The binder covered a surface of the minor tail protein made mostly of β-strands and their adjoining loops, where exposed backbone lay beside a cluster of aromatic side chains.

Target sequence: MTFHGKNEDPKPPRPLRRFEYKVFGNGVWHEVSAHEIYFYEAGRVGFWNDGENGERVLVLGTKAFQVRQVINQ

The starting design was a 79-residue minibinder: SNSGTVKVNWSKIKKGSTVNVRVPMRLRNKDGTVTRKTVTVKIRRYKDGSVRIRLPKDIPAVIIKPIADGVLLITVVVD

Predicted complex (target, then binder):
Amino acid sequence: MTFHGKNEDPKPPRPLRRFEYKVFGNGVWHEVSAHEIYFYEAGRVGFWNDGENGERVLVLGTKAFQVRQVINQ
Amino acid sequence: SNSGTVKVNWSKIKKGSTVNVRVPMRLRNKDGTVTRKTVTVKIRRYKDGSVRIRLPKDIPAVIIKPIADGVLLITVVVD
């Protein structure tokens, strides 16, 4: 465990990212906000938020044909 | 055009490892010339077998299609 300086501020919470996904190719777009997205086998995705003590909390698990994110740059 | 697409077999990435995937694209300039651009996408595979995709901050959009077990089709869009 290493400390650097006594003026180091805690990082602010990161903003939620906005995602859109389709379960089927001809389906409707669904919206979900989460800190992070993970991809699994069999076309599954998980949307997760940051939790306490570095743990993650599942917001939504779903099958997805397509996912998109508009990244405001 | 304004986009590039790659197919990534992420099941071949060793758990705990990160790989850089290059996405080449051709951009049309206003004067009719073509600029070649490569966007690098980072893919990290975790011990539980899942993957996370990290994009450069200046990318306006991404589209990701799971097209088979362990395979993603990634389209990066630029303006």

In the starting complex, the binder's fourth strand paired with the target backbone at Phe39, and its fifth strand ran along target Val67, Gln69 and Ile71. Binder Val51, Ile53, Ile64 and Leu72 gathered around target Phe39, while binder Trp10 and Tyr46 rested against target Tyr40 and Tyr38, respectively. All structures and outcomes here were computed, with each verdict drawn from a predicted interface rather than an experiment.

## Trial 1: Ile63 to Pro

Changing binder Ile63 to Pro was predicted to impair binding severely. Ile63 sat in the fifth strand against target Gln66, and with proline there the binder could no longer be placed with confidence. Proline lacks an amide hydrogen and restricts the backbone, so it probably distorted a strand that had to lie along the target.

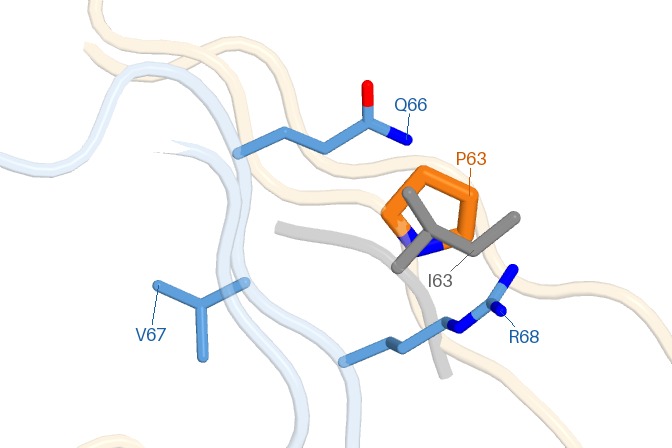
Binder Ile63 (gray) to Pro (orange), with target Gln66, Val67 and Arg68 in blue. Each close-up shows one of several predicted models, with close polar atoms joined by dashes; the text follows the consensus of the predictions, so the two can differ.

## Trial 2: Ile59 to Leu

The Ile59 to Leu variant underperformed the starting design in silico. This residue, in the binder loop leading into the fifth strand, only grazed target Ile71, yet the mutant had no reliable pose. So light a contact did not explain the loss, although moving the side chain's branch point may have altered the loop.

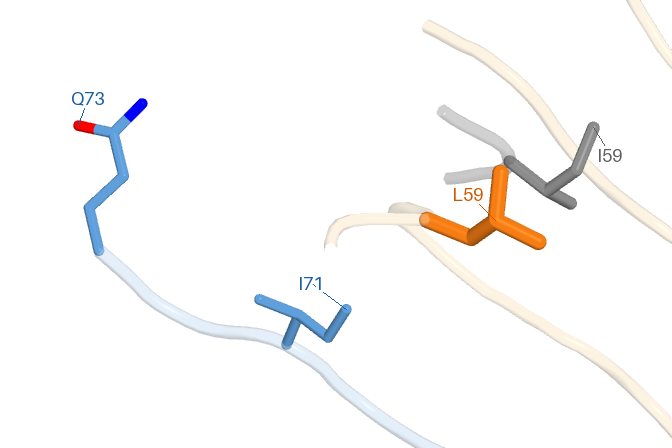
Binder Ile59 to Leu, with target Ile71 and Gln73.

## Trial 3: Val51 to Leu

Replacing binder Val51 with Leu had a negative predicted effect. From the fourth strand, valine both hydrogen-bonded to the backbone of target Phe39 and packed against that residue. Leucine left the binding mode uncertain, perhaps because it is longer and lacks the β-branching that favors a strand.

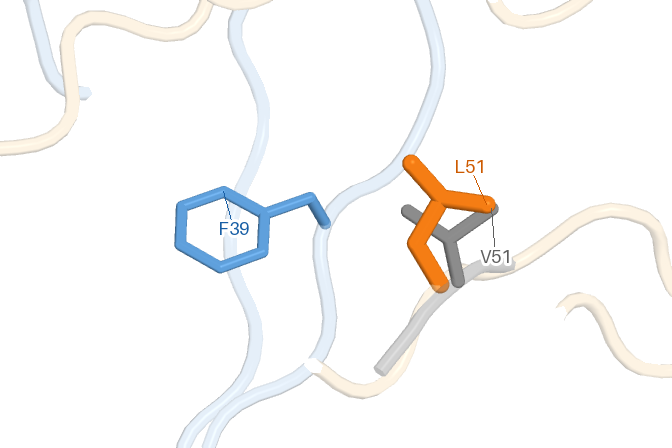
Binder Val51 to Leu, with target Phe39.

## Trial 4: Leu72 to Ile

Mutating Leu72 to Ile, in the binder's sixth strand, was predicted to be highly damaging. Leucine belonged to the hydrophobic group around target Phe39, and its isomer yielded no convincing complex. Since the two have the same size and similar hydrophobicity, side-chain shape seemed to matter here.

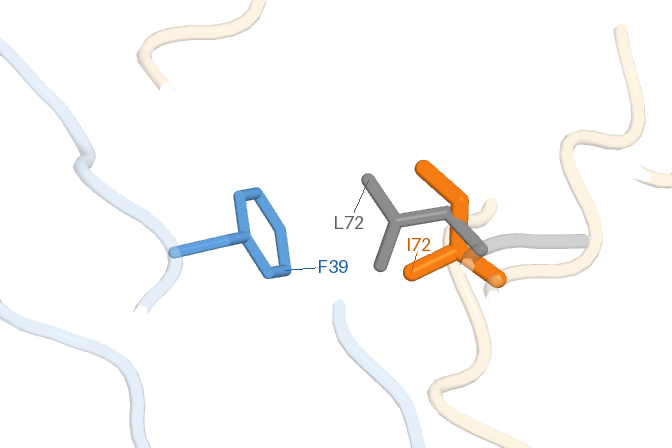
Binder Leu72 to Ile, shown with target Phe39.

## Trial 5: Asp69 to Ile

The binder loop mutation Asp69 to Ile was expected to hurt. Aspartate had hydrogen-bonded to the backbone of target Ala42, which a hydrocarbon side chain cannot do. Losing that anchor was a plausible cause, though the variant's placement was too uncertain to tell. The starting design remained the best design so far.

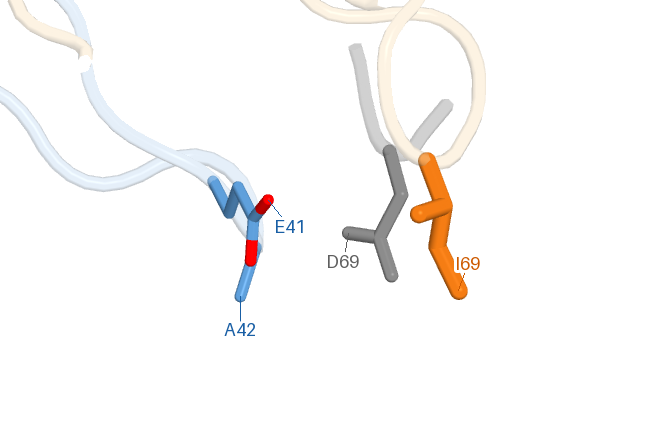
Binder Asp69 to Ile, overlaid on the earlier design's pose, with target Glu41 and Ala42.

## Trial 6: Ala61 to Glu

Changing Ala61 to Glu, in the binder's fifth strand, was predicted to improve binding. Alanine had only brushed target Gln69 and Ile71, whereas glutamate packed against target Val70, presumably using its longer aliphatic stem.

Nearby, binder Arg54 formed a salt bridge with target Glu36 as binder Arg52 lost contact with it, and binder Leu55 gained a backbone hydrogen bond to target Arg17. Arg54 also approached the like charge of target Arg14, so the benefit may have been the net result of several shifts. Glu61 was carried forward.

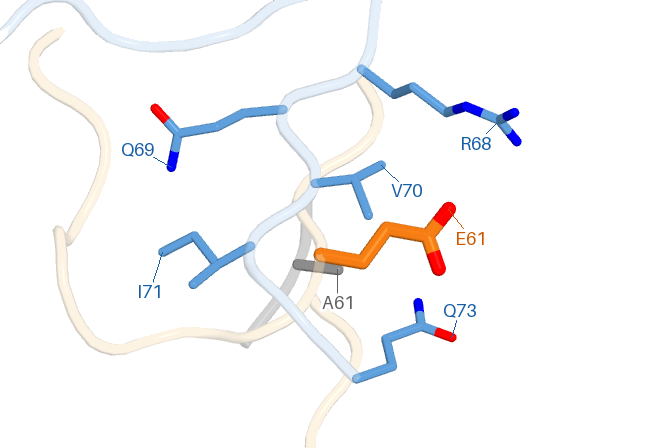
Binder Ala61 to Glu, with target Arg68, Gln69, Val70 and Ile71.

## Trial 7: Pro60 to Lys

With Pro60 changed to Lys, the binder outperformed the best design so far by a wide margin in silico. At the start of the fifth strand, proline had paired with the backbone of target Ile71; lysine paired with Asn72 as well. Binder Ile59 now packed against target Ile71 and made a backbone hydrogen bond to Asn72.

Binder Arg52 returned to target Glu36, while the recent contacts of binder Arg54 and Leu55 disappeared. The new hydrogen bonds involved backbone, suggesting that release from the proline ring mattered more than the added charge. Lys60 was kept alongside Glu61.

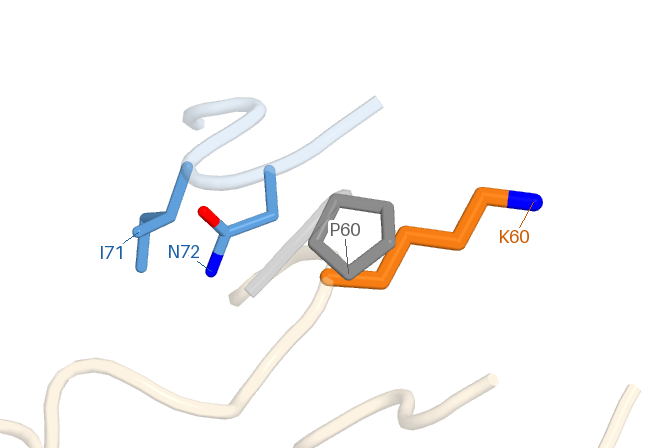
Binder Pro60 to Lys, with target Ile71 and Asn72.

## Trial 8: Val62 to Asp

The predicted effect of Val62 to Asp was negative. This fifth-strand binder residue kept its pairing with target Gln69 and even added a hydrogen bond to that residue's backbone. Aspartate is a poor strand former and costly to shield from water, which may have outweighed the extra bond.

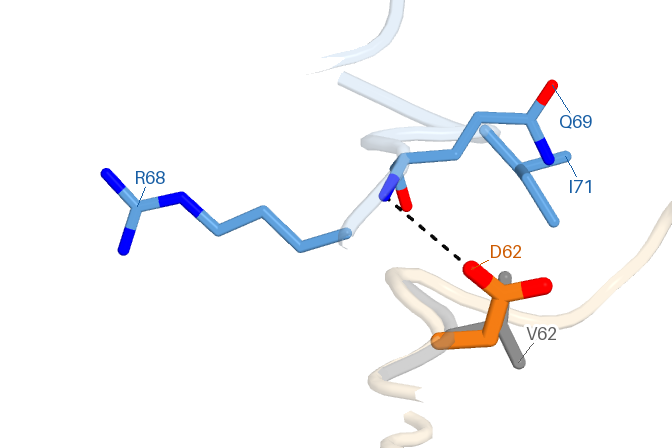
Binder Val62 to Asp, with target Arg68, Gln69 and Ile71.

## Trial 9: Leu55 to Tyr

Leu55 to Tyr, in the loop after the binder's fourth strand, was predicted to be advantageous. Leucine had scarcely reached target Ile71. Tyrosine packed against it and hydrogen-bonded to target Arg17 and Gln69, and the salt bridge between binder Arg54 and target Glu36 returned. A ring tipped with a hydroxyl appeared well suited to this partly greasy, partly polar patch. Tyr55 joined Lys60 and Glu61 in the best design so far.

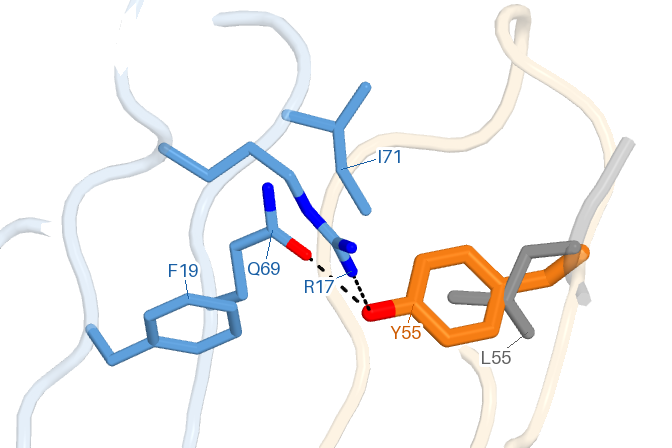
Binder Leu55 to Tyr, with target Arg17, Phe19, Gln69 and Ile71.

## Trial 10: Val51 to Lys

Mutating binder Val51 to Lys was predicted to impair binding. Lysine preserved the pairing and packing with target Phe39 and added a hydrogen bond to its backbone. However, binder Trp10 lost target Tyr40, and binder Asp69 drew away from target Glu41 and lost its bond to Ala42. The longer side chain seemed to fit only at its neighbors' expense.

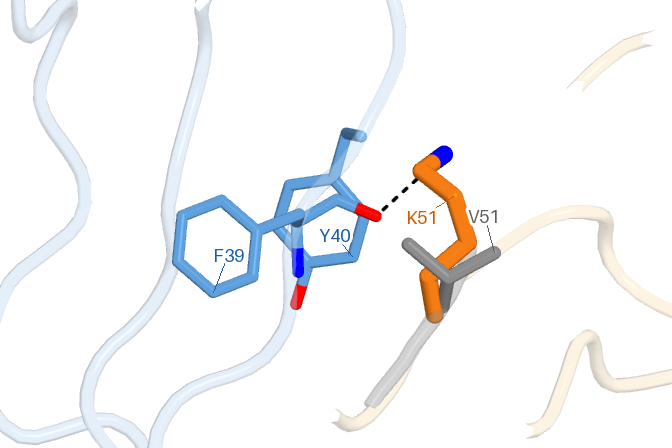
Binder Val51 to Lys, with target Phe39 and Tyr40.

## Trial 11: Pro66 to Asn

Pro66 to Asn, in the binder's fifth strand, was predicted to be tolerated. Like proline, asparagine lay against target Gly43, and it added hydrogen bonds to the backbone of target Ala64 and Phe65. These brought no clear benefit, possibly because they merely replaced bonds to water, and proline stayed.

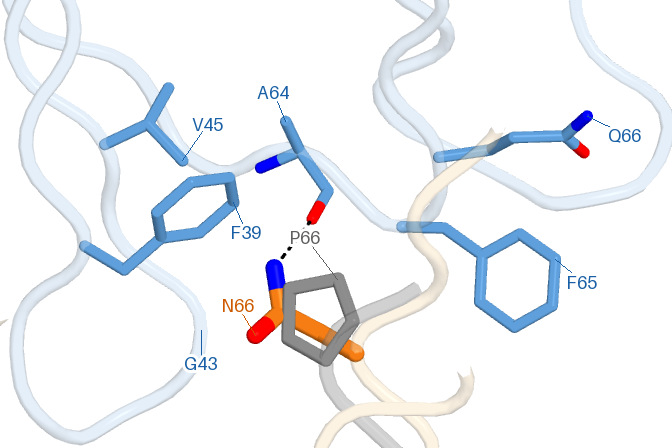
Binder Pro66 to Asn, with target residues including Gly43, Ala64 and Phe65.

## Trial 12: Ile59 to Val

Shortening binder Ile59 to Val was expected to hurt. In the best design so far, isoleucine packed against target Ile71 and made a backbone hydrogen bond to Asn72. Valine retained only a glancing contact with Ile71, and binder Lys57 and Lys60 also lost their bonds to target Asn72. The full isoleucine side chain probably held this loop in position.

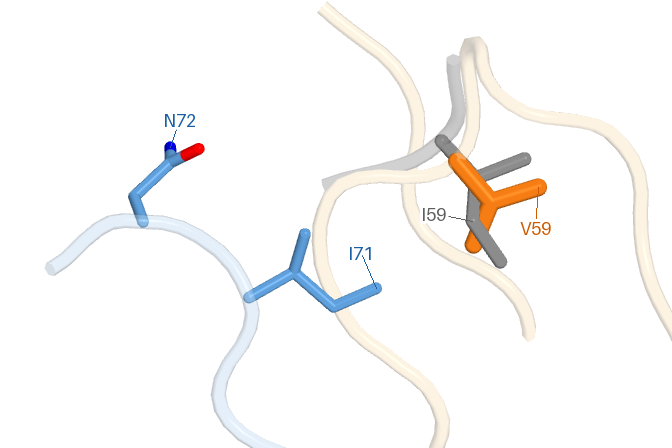
Binder Ile59 to Val, with target Ile71 and Asn72.

## Trial 13: Val51 to Tyr

The Val51 to Tyr variant underperformed badly in silico. Tyrosine maintained valine's contacts with target Phe39, but as with lysine, binder Trp10 lost target Tyr40 and binder Asp69 lost target Ala42. The salt bridge to target Glu36 also passed from binder Arg54 to Arg52. Leucine, lysine and tyrosine are all larger than valine, so limited room was the simplest reading.

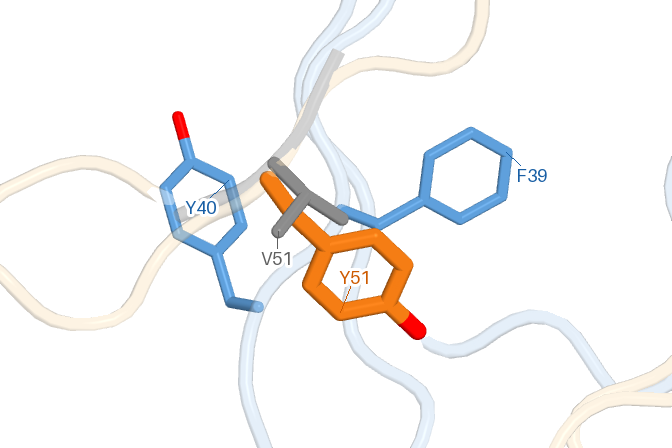
Binder Val51 to Tyr, with target Phe39 and Tyr40.

## Trial 14: Ile63 to Phe

Changing binder Ile63 to Phe left predicted binding about the same, and the mutation was not kept. The side chain traded target Gln66 for Arg68, which also formed a salt bridge with binder Glu61. Tolerance of a bulky, strand-compatible residue supported the idea that proline had disturbed the backbone here.

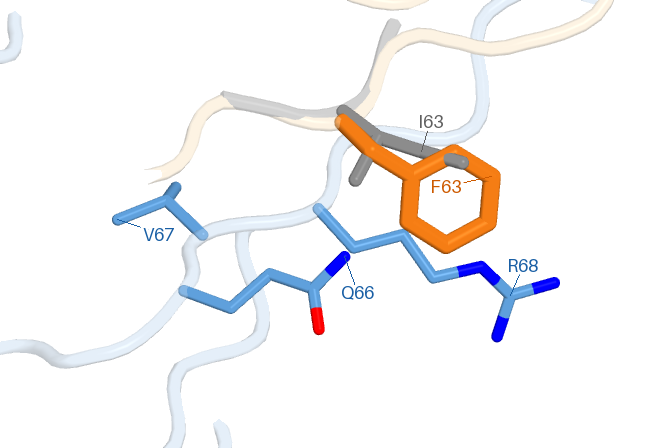
Binder Ile63 to Phe, with target Gln66, Val67 and Arg68.

## Trial 15: Ser50 to Ala

Ser50 to Ala, in the binder's fourth strand, had a neutral predicted effect. Both residues rested against target Tyr40, so the hydroxyl appeared dispensable. Elsewhere, binder Pro66 picked up target Ala64, and binder Asp69 moved away from the like charge of target Glu41. Serine was retained.

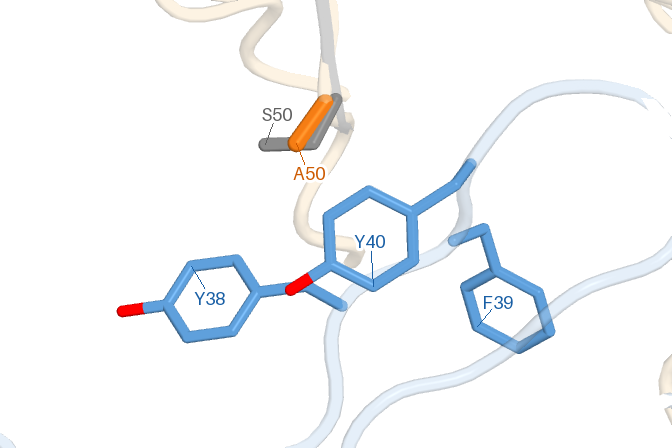
Binder Ser50 to Ala, with target Tyr38, Phe39 and Tyr40.

## Trial 16: Arg52 to Gly

The Arg52 to Gly variant roughly matched the best design so far in silico and was set aside. From the binder's fourth strand, arginine had lain against target Glu36 and Tyr38, whereas glycine hardly touched target Ile37 and Tyr38. The long, flexible side chain apparently contributed little overall.

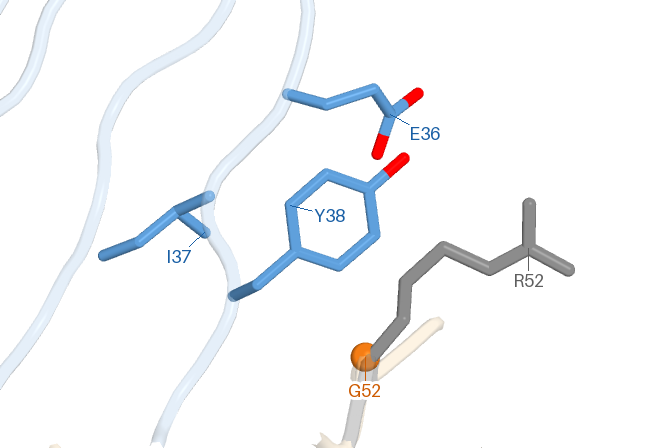
Binder Arg52 to Gly, with target Glu36, Ile37 and Tyr38.

## Trial 17: Pro66 to Phe

Mutating binder Pro66 to Phe was expected neither to help nor to hurt. Phenylalanine kept the contact with target Gly43, reached Phe39 and Val45, and paired with the backbone of Phe65. Meanwhile, binder Leu72 lost target Phe39, and binder Trp10 shifted from target Glu41 to Phe39. New packing seemed to replace old, and proline again stayed.

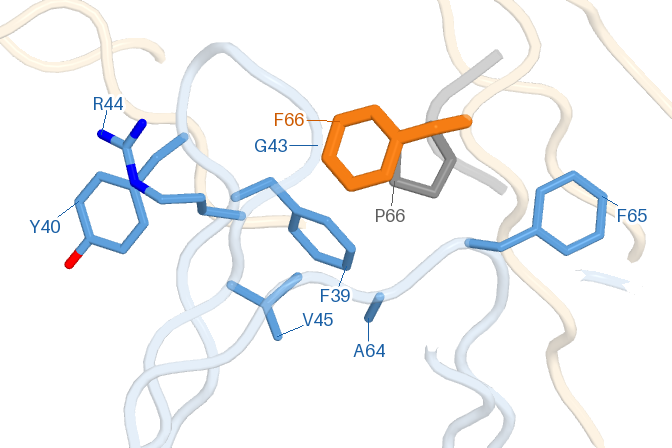
Binder Pro66 to Phe, with target residues including Phe39, Gly43, Val45 and Phe65.

## Trial 18: Lys57 to Gln

The binder loop mutation Lys57 to Gln was predicted to be tolerated, without a gain to carry forward. Either residue made a backbone hydrogen bond to target Asn72, consistent with a contact that did not need a positive charge.

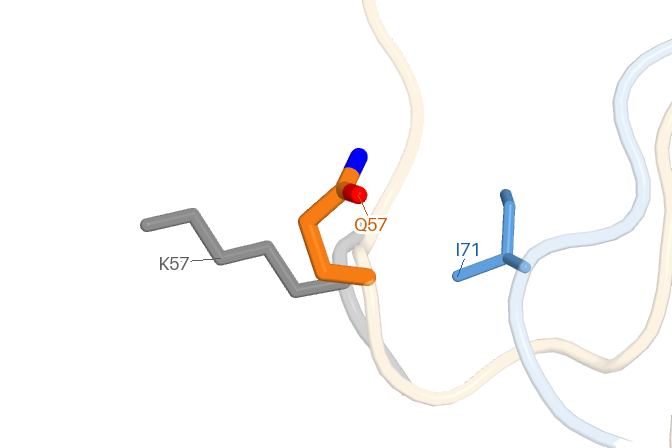
Binder Lys57 to Gln, with target Ile71.

## Trial 19: Leu72 to Lys

For binder Leu72 to Lys, the predicted effect was strongly negative. Lysine gave up leucine's packing against target Phe39 and only skimmed Tyr40. Binder Trp10 moved from target Tyr40 and Glu41 onto Phe39, and binder Pro66 met target Phe65. A charged side chain was probably a poor fit for this hydrophobic cluster, where even isoleucine had been unable to stand in for leucine.

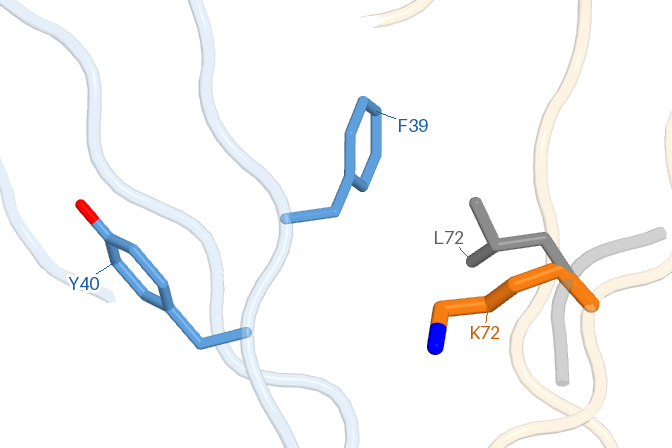
Binder Leu72 to Lys, with target Phe39 and Tyr40.

## The best design and what the predictions favored

The best design overall combined Leu55 to Tyr, Pro60 to Lys and Ala61 to Glu. It far outperformed the starting design in silico, and its interface was predicted with confidence.

Final sequence: SNSGTVKVNWSKIKKGSTVNVRVPMRLRNKDGTVTRKTVTVKIRRYKDGSVRIRYPKDIKEVIIKPIADGVLLITVVVD

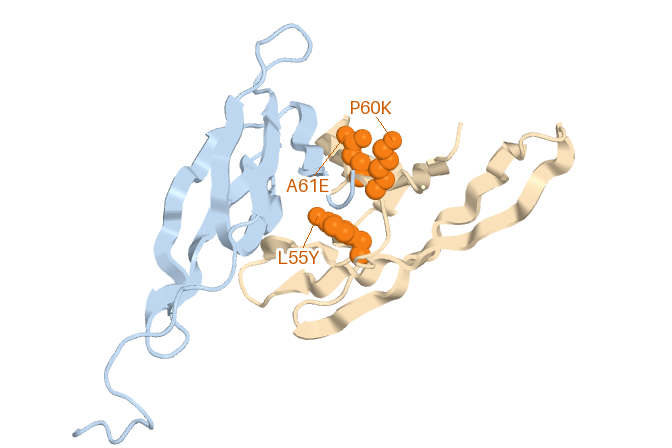
The final complex, with the target in pale blue, the binder in pale orange and the side chains that differ from the start as orange spheres.

The predictions favored a binder that paired with the target's backbone at Phe39 and along Val67 to Asn72, and that surrounded Phe39 with closely fitting hydrophobic side chains. Binder Val51 and Leu72 were preferred to every replacement tried; Ile53 and Ile64 completed that cluster but were not varied. Toward the target's C-terminus, the favored binder residues were a tyrosine at 55 for both packing and hydrogen bonding, isoleucine at 59 against target Ile71, lysine in place of proline at 60 to extend the pairing, and glutamate at 61 to reach target Val70.

Binder positions 50, 52, 57 and 66 accepted the substitutions tried, and 63 accepted phenylalanine. The predictions argued against larger residues at 51, leucine or valine at 59, aspartate at 62, proline at 63, and a β-branched or charged residue at 72. Added contacts alone were no guarantee of better predicted binding, particularly when they came at the cost of the existing packing around target Phe39 and Tyr40.